# Substitutions in a minibinder against a DUF6664 domain protein

The target was a DUF6664 domain-containing protein from Eubacteriales.

Target sequence: MKEPFKFQTLPERIAALFTEIHSDTAIDLLHNNDEYGQLHQRKGELTERHPFISAVLEGEGPVALSREEHKILTDYLDTATRMEDMERMQLYFRGHTGSFSYLKKIGAL

Starting binder sequence: DEEDLSSEELALDFLYEFLRENDFSPEQIIFAILYFFYFFYILFYAKKKGRDFEDFFDFFLDFLRRL

Structure prediction before any mutation:
């Protein structure tokens, strides 16, 4: 075993919690926000129907795009950005609420 | 353990213990707890998606030192 005793740093521990908070937030939006649900479905359809999107975003290239493929990629990016904006706002509100709850629990309020 | 804490509160608890161990003042600690998520989701995250969390943490600590 090359690195059996790697200790997570404090930022790494917190980042892992942020990953779980993000997943919970996405699930809540899926259940409670029709627009987010439609965006989620649209994003899934775009990636399933257009494999080139993954090649562009996650591959090493080069990738040439037709005019139509460029429009499809732009639609995907717009969809993903809108979803991320919605997620970010809810993540902030959850975090801010948690800040006050935590301060109360430790007696600072 | 920390079963009574939400995931957000647990993250703040880790932050709180770190700041206490590293000579931050009570005022800096209270500020940090109140604004940690604002700095990450509103200020830092708006700059660029997918930035290294450690870069954010270093930025945030440097900001706290200046208070």
């Amino acid at each position: 075993m090359k690195e059996p005793f790697k200790f997570q740093t404090l930022p790494e521990r917190i980042a892992a919690l942020f990953t779980e908070i993000h997943s919970d937030t996405a699930i809540d939006l899926l259940h409670n926000n029709d627009e987010y649900g439609q965006l989620h479905q649209r994003k899934g359809e775009l990636t399933e129907r257009h494999p080139f999107i993954s090649a562009v975003l996650e591959g090493e290239g080069p990738v040439a795009l037709s005019r139509e493929e460029h429009k499809i990629l732009t639609d995907y990016l717009d969809t993903a950005t809108r979803m991320e904006d919605m997620e970010r706002m809810q993540l902030y509100f959850r975090g801010h609420t948690g800040s006050f709850s935590y301060l109360k629990k430790i007696g600072a309020l | 353990d920390e079963e009574d804490l939400s995931s957000e509160e647990l993250a703040l608890d880790f932050l709180y213990e770190f700041l206490r161990e590293n000579d931050f003042s009570p005022e800096q600690i209270i500020f940090a707890i109140l604004y940690f998520f604002y700095f990450f989701y509103i200020l830092f995250y708006a700059k660029k998606k997918g930035r290294d969390f450690e870069d954010f943490f270093d930025f945030f600590l440097d900001f706290l030192r200046r208070l």

Nothing was measured in the laboratory: all structures and effects on binding are computed predictions.

## Target K105 and the surface around target F18

Trial 1 applied E9->Q in binder helix 1, and predicted binding went down relative to the starting design. The glutamate had formed a salt bridge with target K105 and a hydrogen bond with target S101. Glutamine, similar in size but uncharged, lost both and kept only the contact with target Y102, suggesting that the charge mattered. The starting design remained the incumbent, the best so far and the basis for the next substitution.

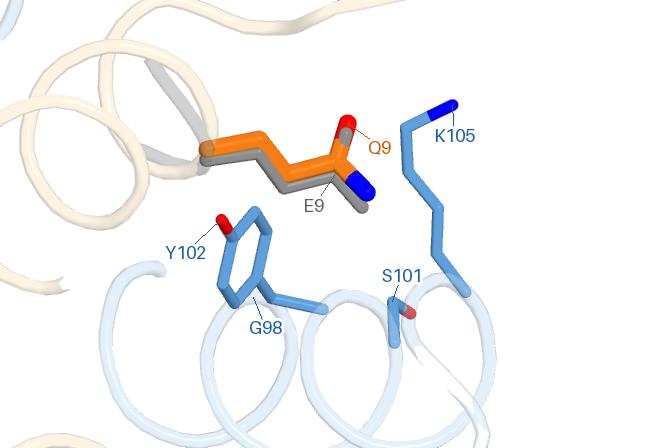
E9->Q beside target S101, Y102 and K105, with the old side chain gray, the new one orange and target residues blue. Only one of the repeated predictions is pictured each time, with dashes for its possible hydrogen bonds; the text follows the consensus of the predictions, so the two can differ.

In trial 2, F37->G in binder helix 2 was predicted to be very detrimental to binding. The phenylalanine had rested against target F18 and G95, whereas glycine only grazed target Y92, G95 and H96. A target glycine leaves room for a bulky partner, and removing the ring probably left that space poorly filled.

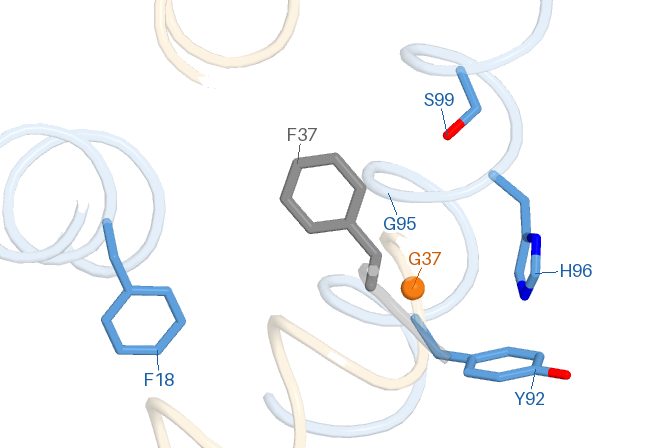
F37->G with target F18, Y92, G95, H96 and S99.

The F40->W variant of trial 3, also in helix 2, was predicted to bind about as strongly as the incumbent. Tryptophan lay against target F18 just as phenylalanine had, so there seemed to be room for a larger ring but no clear reward. The substitution was not carried forward.

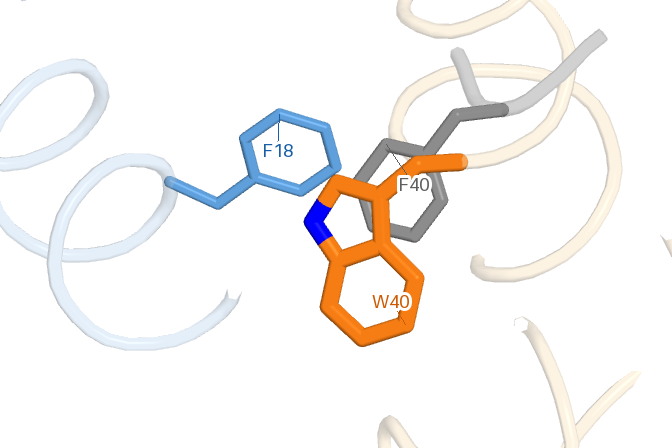
F40->W beside target F18.

When trial 4 applied F53->Y in binder helix 3, predicted binding fell sharply. The phenylalanine had covered a nonpolar patch made of target P11, I14, A15 and F18, of which tyrosine reached only A15. Burying a hydroxyl without a hydrogen-bond partner is costly, which may explain why so small an addition disrupted the fit.

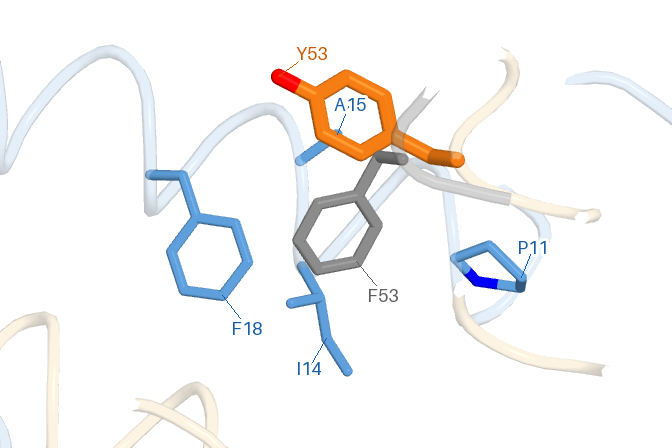
F53->Y with target P11, I14, A15 and F18.

In trial 5, F53->K was expected to be far worse for binding than the incumbent. Lysine touched target E12 and A15, giving up P11, I14 and F18, and formed no salt bridge with E12. Both replacements at this position suggested a patch poorly suited to a polar tip.

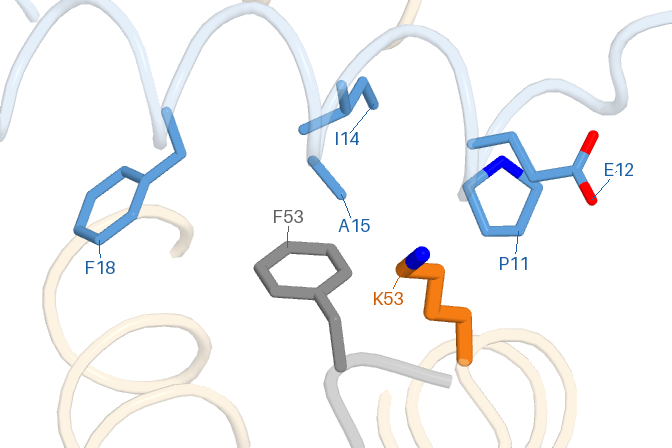
F53->K with target P11, E12, I14, A15 and F18.

## The target stretch from R88 to I106

The I33->L variant of trial 6, in binder helix 2, was modelled as binding about as well as the incumbent. Like isoleucine, leucine nestled against target Y102 and L103, and the backbone hydrogen bond to target S99 persisted. The two isomers appeared interchangeable here, and the incumbent kept I33.

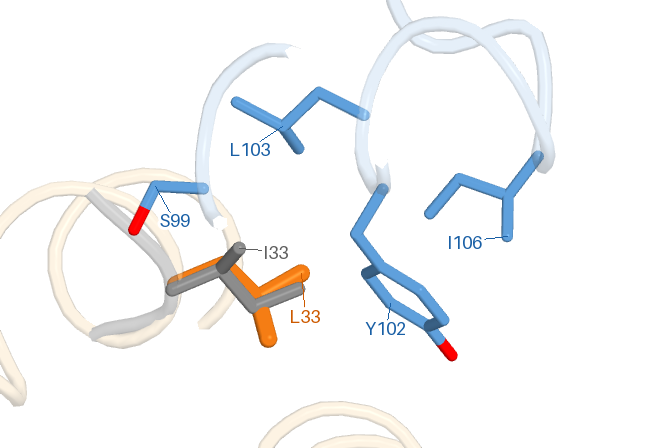
I33->L with target S99, Y102, L103 and I106.

With Y41->D applied to helix 2 in trial 7, predicted binding went down. The tyrosine had leaned on target L91 and Y92, and aspartate exchanged those contacts for a salt bridge with target R88. Farther away, binder E9 lost its hydrogen bond to target S101. The new charge pair apparently could not repay the loss of a broad aromatic surface.

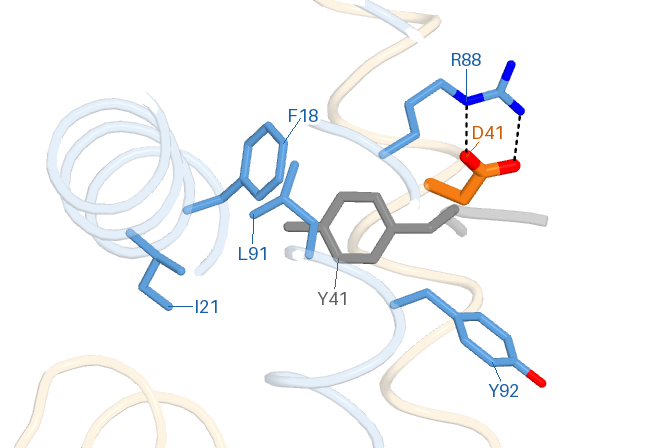
Y41->D with target F18, I21, R88, L91 and Y92.

In trial 8, L5->K in the binder's N-terminal loop was predicted to be very harmful to binding. Leucine had only brushed target K105, but lysine placed a positive charge close to it. Binder D13 gained a salt bridge with that target lysine, while binder D4 lost its backbone hydrogen bond to it and binder E9 lost its hydrogen bond to target S101. Repulsion plausibly unsettled this polar network, showing how a position with little contact can still matter.

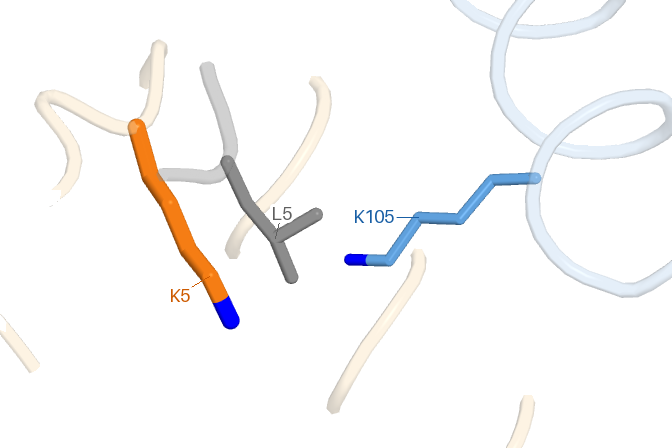
L5->K beside target K105.

The I33->M variant of trial 9 was expected to bind far less strongly than the incumbent. Methionine retained the contacts with target Y102 and L103 and the backbone hydrogen bond to target S99, although binder Y41 parted from target Y92. The contacts did not explain so large a drop. Since leucine had been tolerated, one possibility is that a branched side chain fitted better than a long, flexible one.

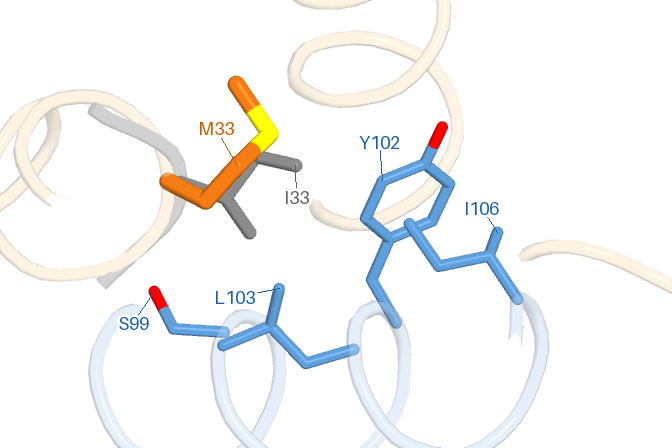
I33->M with target S99, Y102, L103 and I106.

When trial 10 applied F37->L, predicted binding dropped steeply. Leucine still reached target F18 and G95, but contacts shifted along binder helix 1, where E9 lost its hydrogen bond to target S101 and L12 left target S99. Taken with the glycine variant, this suggested that the full phenyl ring helped seat the binder and that hydrophobicity alone was insufficient.

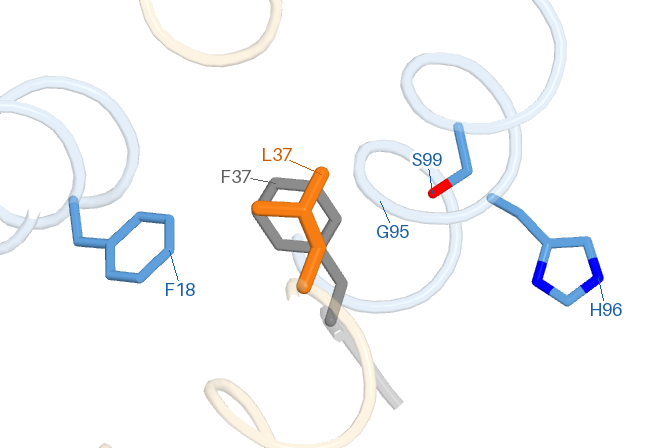
F37->L with target F18, G95, H96 and S99.

In trial 11, Y16->W in binder helix 1 was modelled as detrimental to binding. Tyrosine had touched target Y102 and I106, whereas tryptophan kept only I106. The larger ring may have been unable to settle against Y102, and new contacts elsewhere, including binder F18 with target P11, did not appear to compensate.

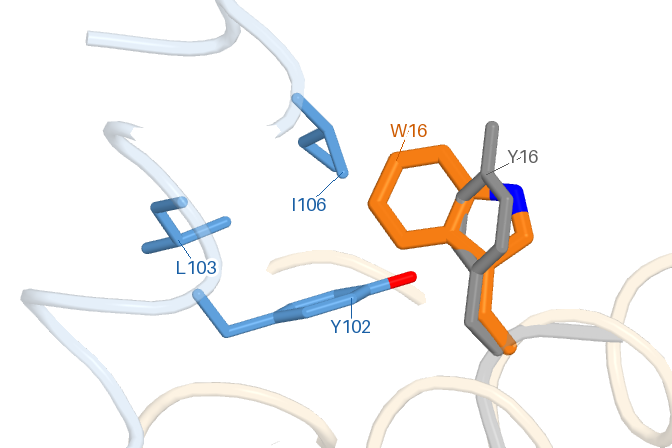
Y16->W with target Y102, L103 and I106.

## Target E20, D24, Y102 and F18

The S7->K variant of trial 12, in binder helix 1, was predicted to bind more strongly than the incumbent. Serine had touched only target I21. Lysine stretched along target L17, E20 and I21 and formed salt bridges with target E20 and D24. Both parts of the side chain seemed useful, with the hydrocarbon stem covering nonpolar surface and the charged tip meeting acidic partners. This variant became the new incumbent.

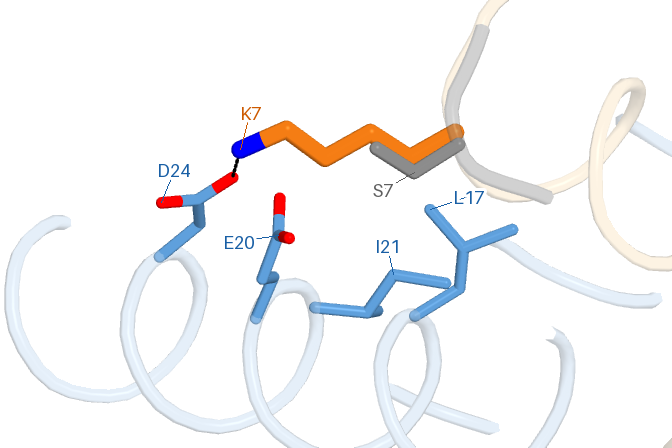
S7->K with target L17, E20, I21 and D24.

Trial 13 applied Y16->V to that design, and predicted binding went up. In the incumbent, the tyrosine touched only target Y102, and the much smaller valine preserved that contact. Elsewhere, binder Y41 gained target F18 while binder L34 lost target F100. The contacts gave no clear cause, though the tryptophan and valine results together hinted that less bulk let the surfaces settle better. The variant carrying K7 and V16 became the incumbent.

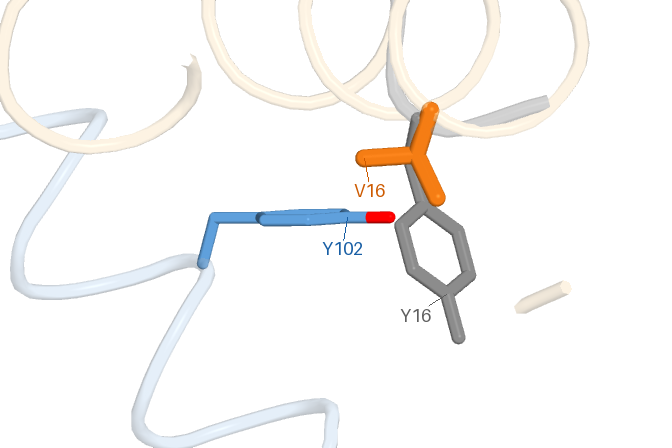
Y16->V beside target Y102.

In trial 14, F40->L was expected to be unfavorable for binding relative to the new incumbent. Leucine itself still touched target F18, but binder F36, F37 and F53 all lost contact with it. Because tryptophan had been tolerated, a large aromatic side chain at position 40 may have held this cluster of rings together.

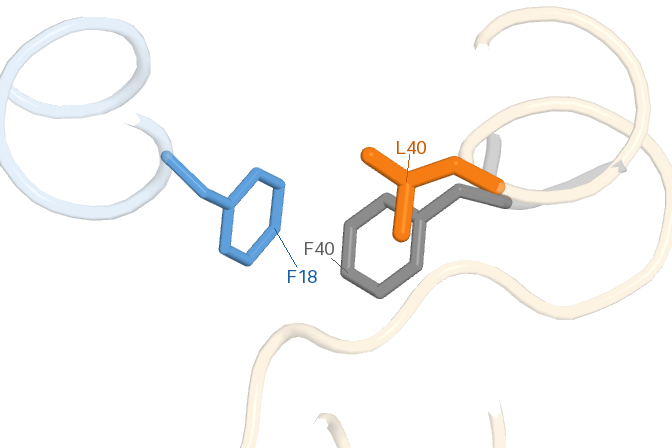
F40->L beside target F18.

## Around target R13, R94 and G95

The F14->D variant of trial 15, in binder helix 1, was predicted to bind less strongly than the incumbent. Phenylalanine had spread across target L10, R13, I14 and L17. Aspartate kept L10 and I14, lost L17 and made a salt bridge with R13. As at binder position 41, a new charge pair seemed a poor exchange for nonpolar coverage.

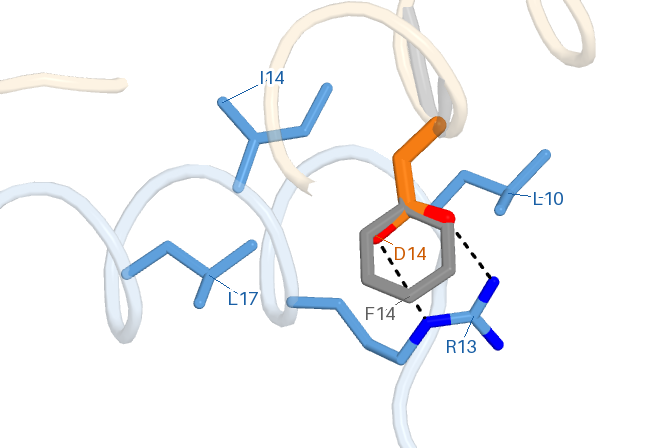
F14->D with target L10, R13, I14 and L17.

Trial 16 applied F37->L again, now alongside K7 and V16, and predicted binding fell far below that of the incumbent. Leucine once more retained target F18 and G95, but this time binder Y41 lost target F18 and Y92. A large penalty in both backgrounds strengthened the inference that the ring at position 37 supported contacts beyond its own.

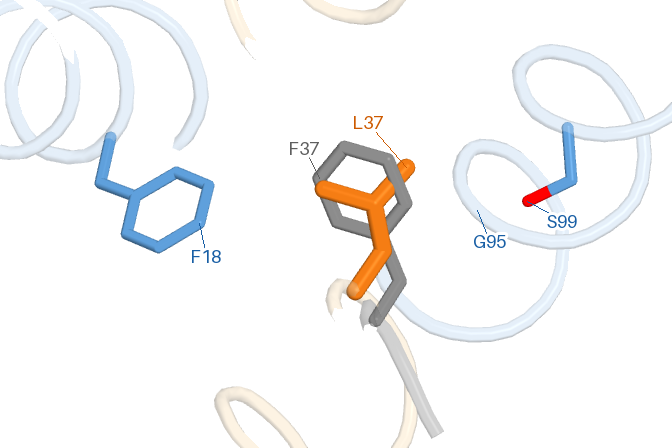
F37->L with target F18, G95 and S99.

In trial 17, E8->R in binder helix 1 was modelled as very damaging to binding. Both side chains lay against target I21 and R94, but the glutamate's salt bridge with R94 gave way to two positive charges side by side. Binder D4 paired with target R94 instead, which brought it near the like-charged target D24, and binder E9 lost its hydrogen bond to target S101. The charge reversal was the most plausible cause.

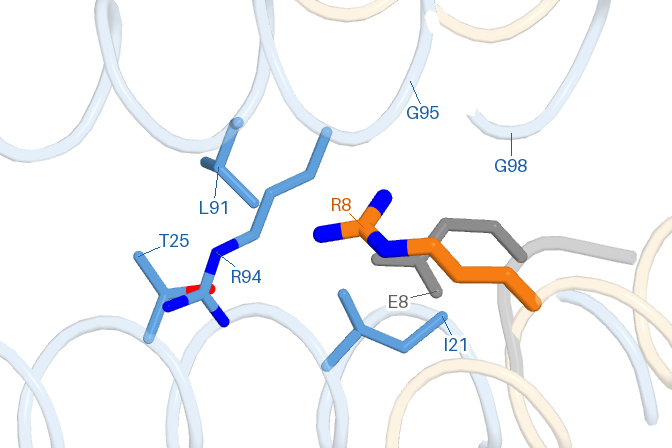
E8->R with target I21, L91, R94 and G95.

The F14->K variant of trial 18 was expected to bind much less strongly than the incumbent. Lysine kept contact with target R13, I14 and L17, lost target L10 and brought its positive charge close to R13. Either charge seemed unwelcome on this largely nonpolar patch, and repulsion may explain why lysine fared worse than aspartate.

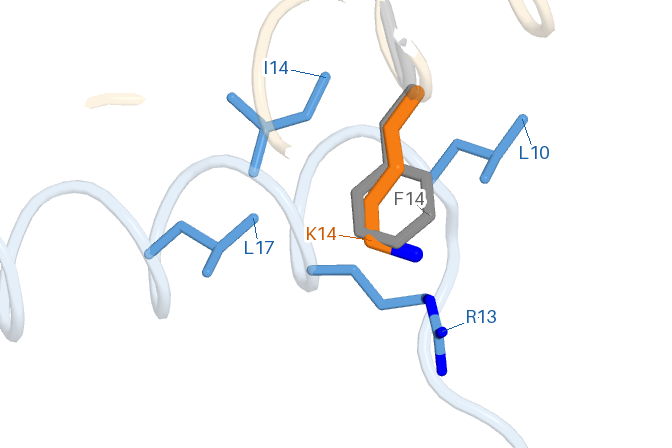
F14->K with target L10, R13, I14 and L17.

When trial 19 applied F14->L, predicted binding stayed about flat. Leucine touched target L10, R13 and I14 but not L17. Aspartate had also lost L17, so its penalty more likely came from its charge than from that missing contact. The position appeared to need hydrophobic bulk, though not necessarily a ring, and the incumbent kept F14.

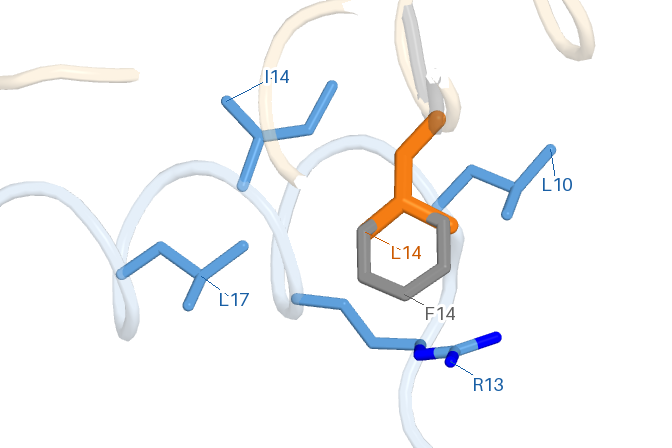
F14->L with target L10, R13, I14 and L17.

## What the target wants from a binder

The best design overall carried S7->K and Y16->V. It was predicted to bind far better than the starting design, and its interface was modelled with confidence.

Final binder sequence: DEEDLSKEELALDFLVEFLRENDFSPEQIIFAILYFFYFFYILFYAKKKGRDFEDFFDFFLDFLRRL

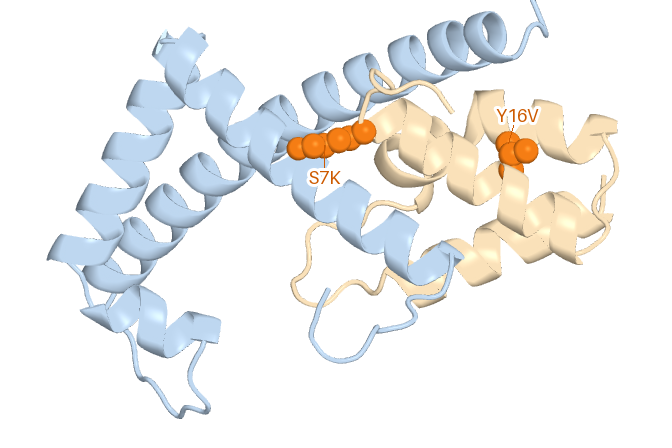
The whole final complex, with the target pale blue, the binder pale orange and the side chains that differ from the start shown as orange spheres.

The predictions favored an aromatic core around target F18. This meant phenylalanine at binder positions 37 and 53, phenylalanine or tryptophan at 40, and tyrosine at 41, reaching toward target L91 and Y92. Nearby, the patch around target L10 and I14 suited phenylalanine or leucine at binder position 14. Beside target Y102, the preference was for isoleucine or leucine at binder position 33 and a compact valine at 16.

Around this core, the predictions favored complementary charges on binder helix 1: lysine at 7 for target E20 and D24, glutamate at 8 for target R94, and glutamate at 9 for target K105 and S101. They disfavored positive charges near target R13, R94 or K105, smaller side chains at binder positions 37 and 40, polar groups at 53, methionine at 33 and tryptophan at 16. Salt bridges were predicted to help where they added to nonpolar contact, as with binder K7, and were a poor trade where they replaced a well-seated ring.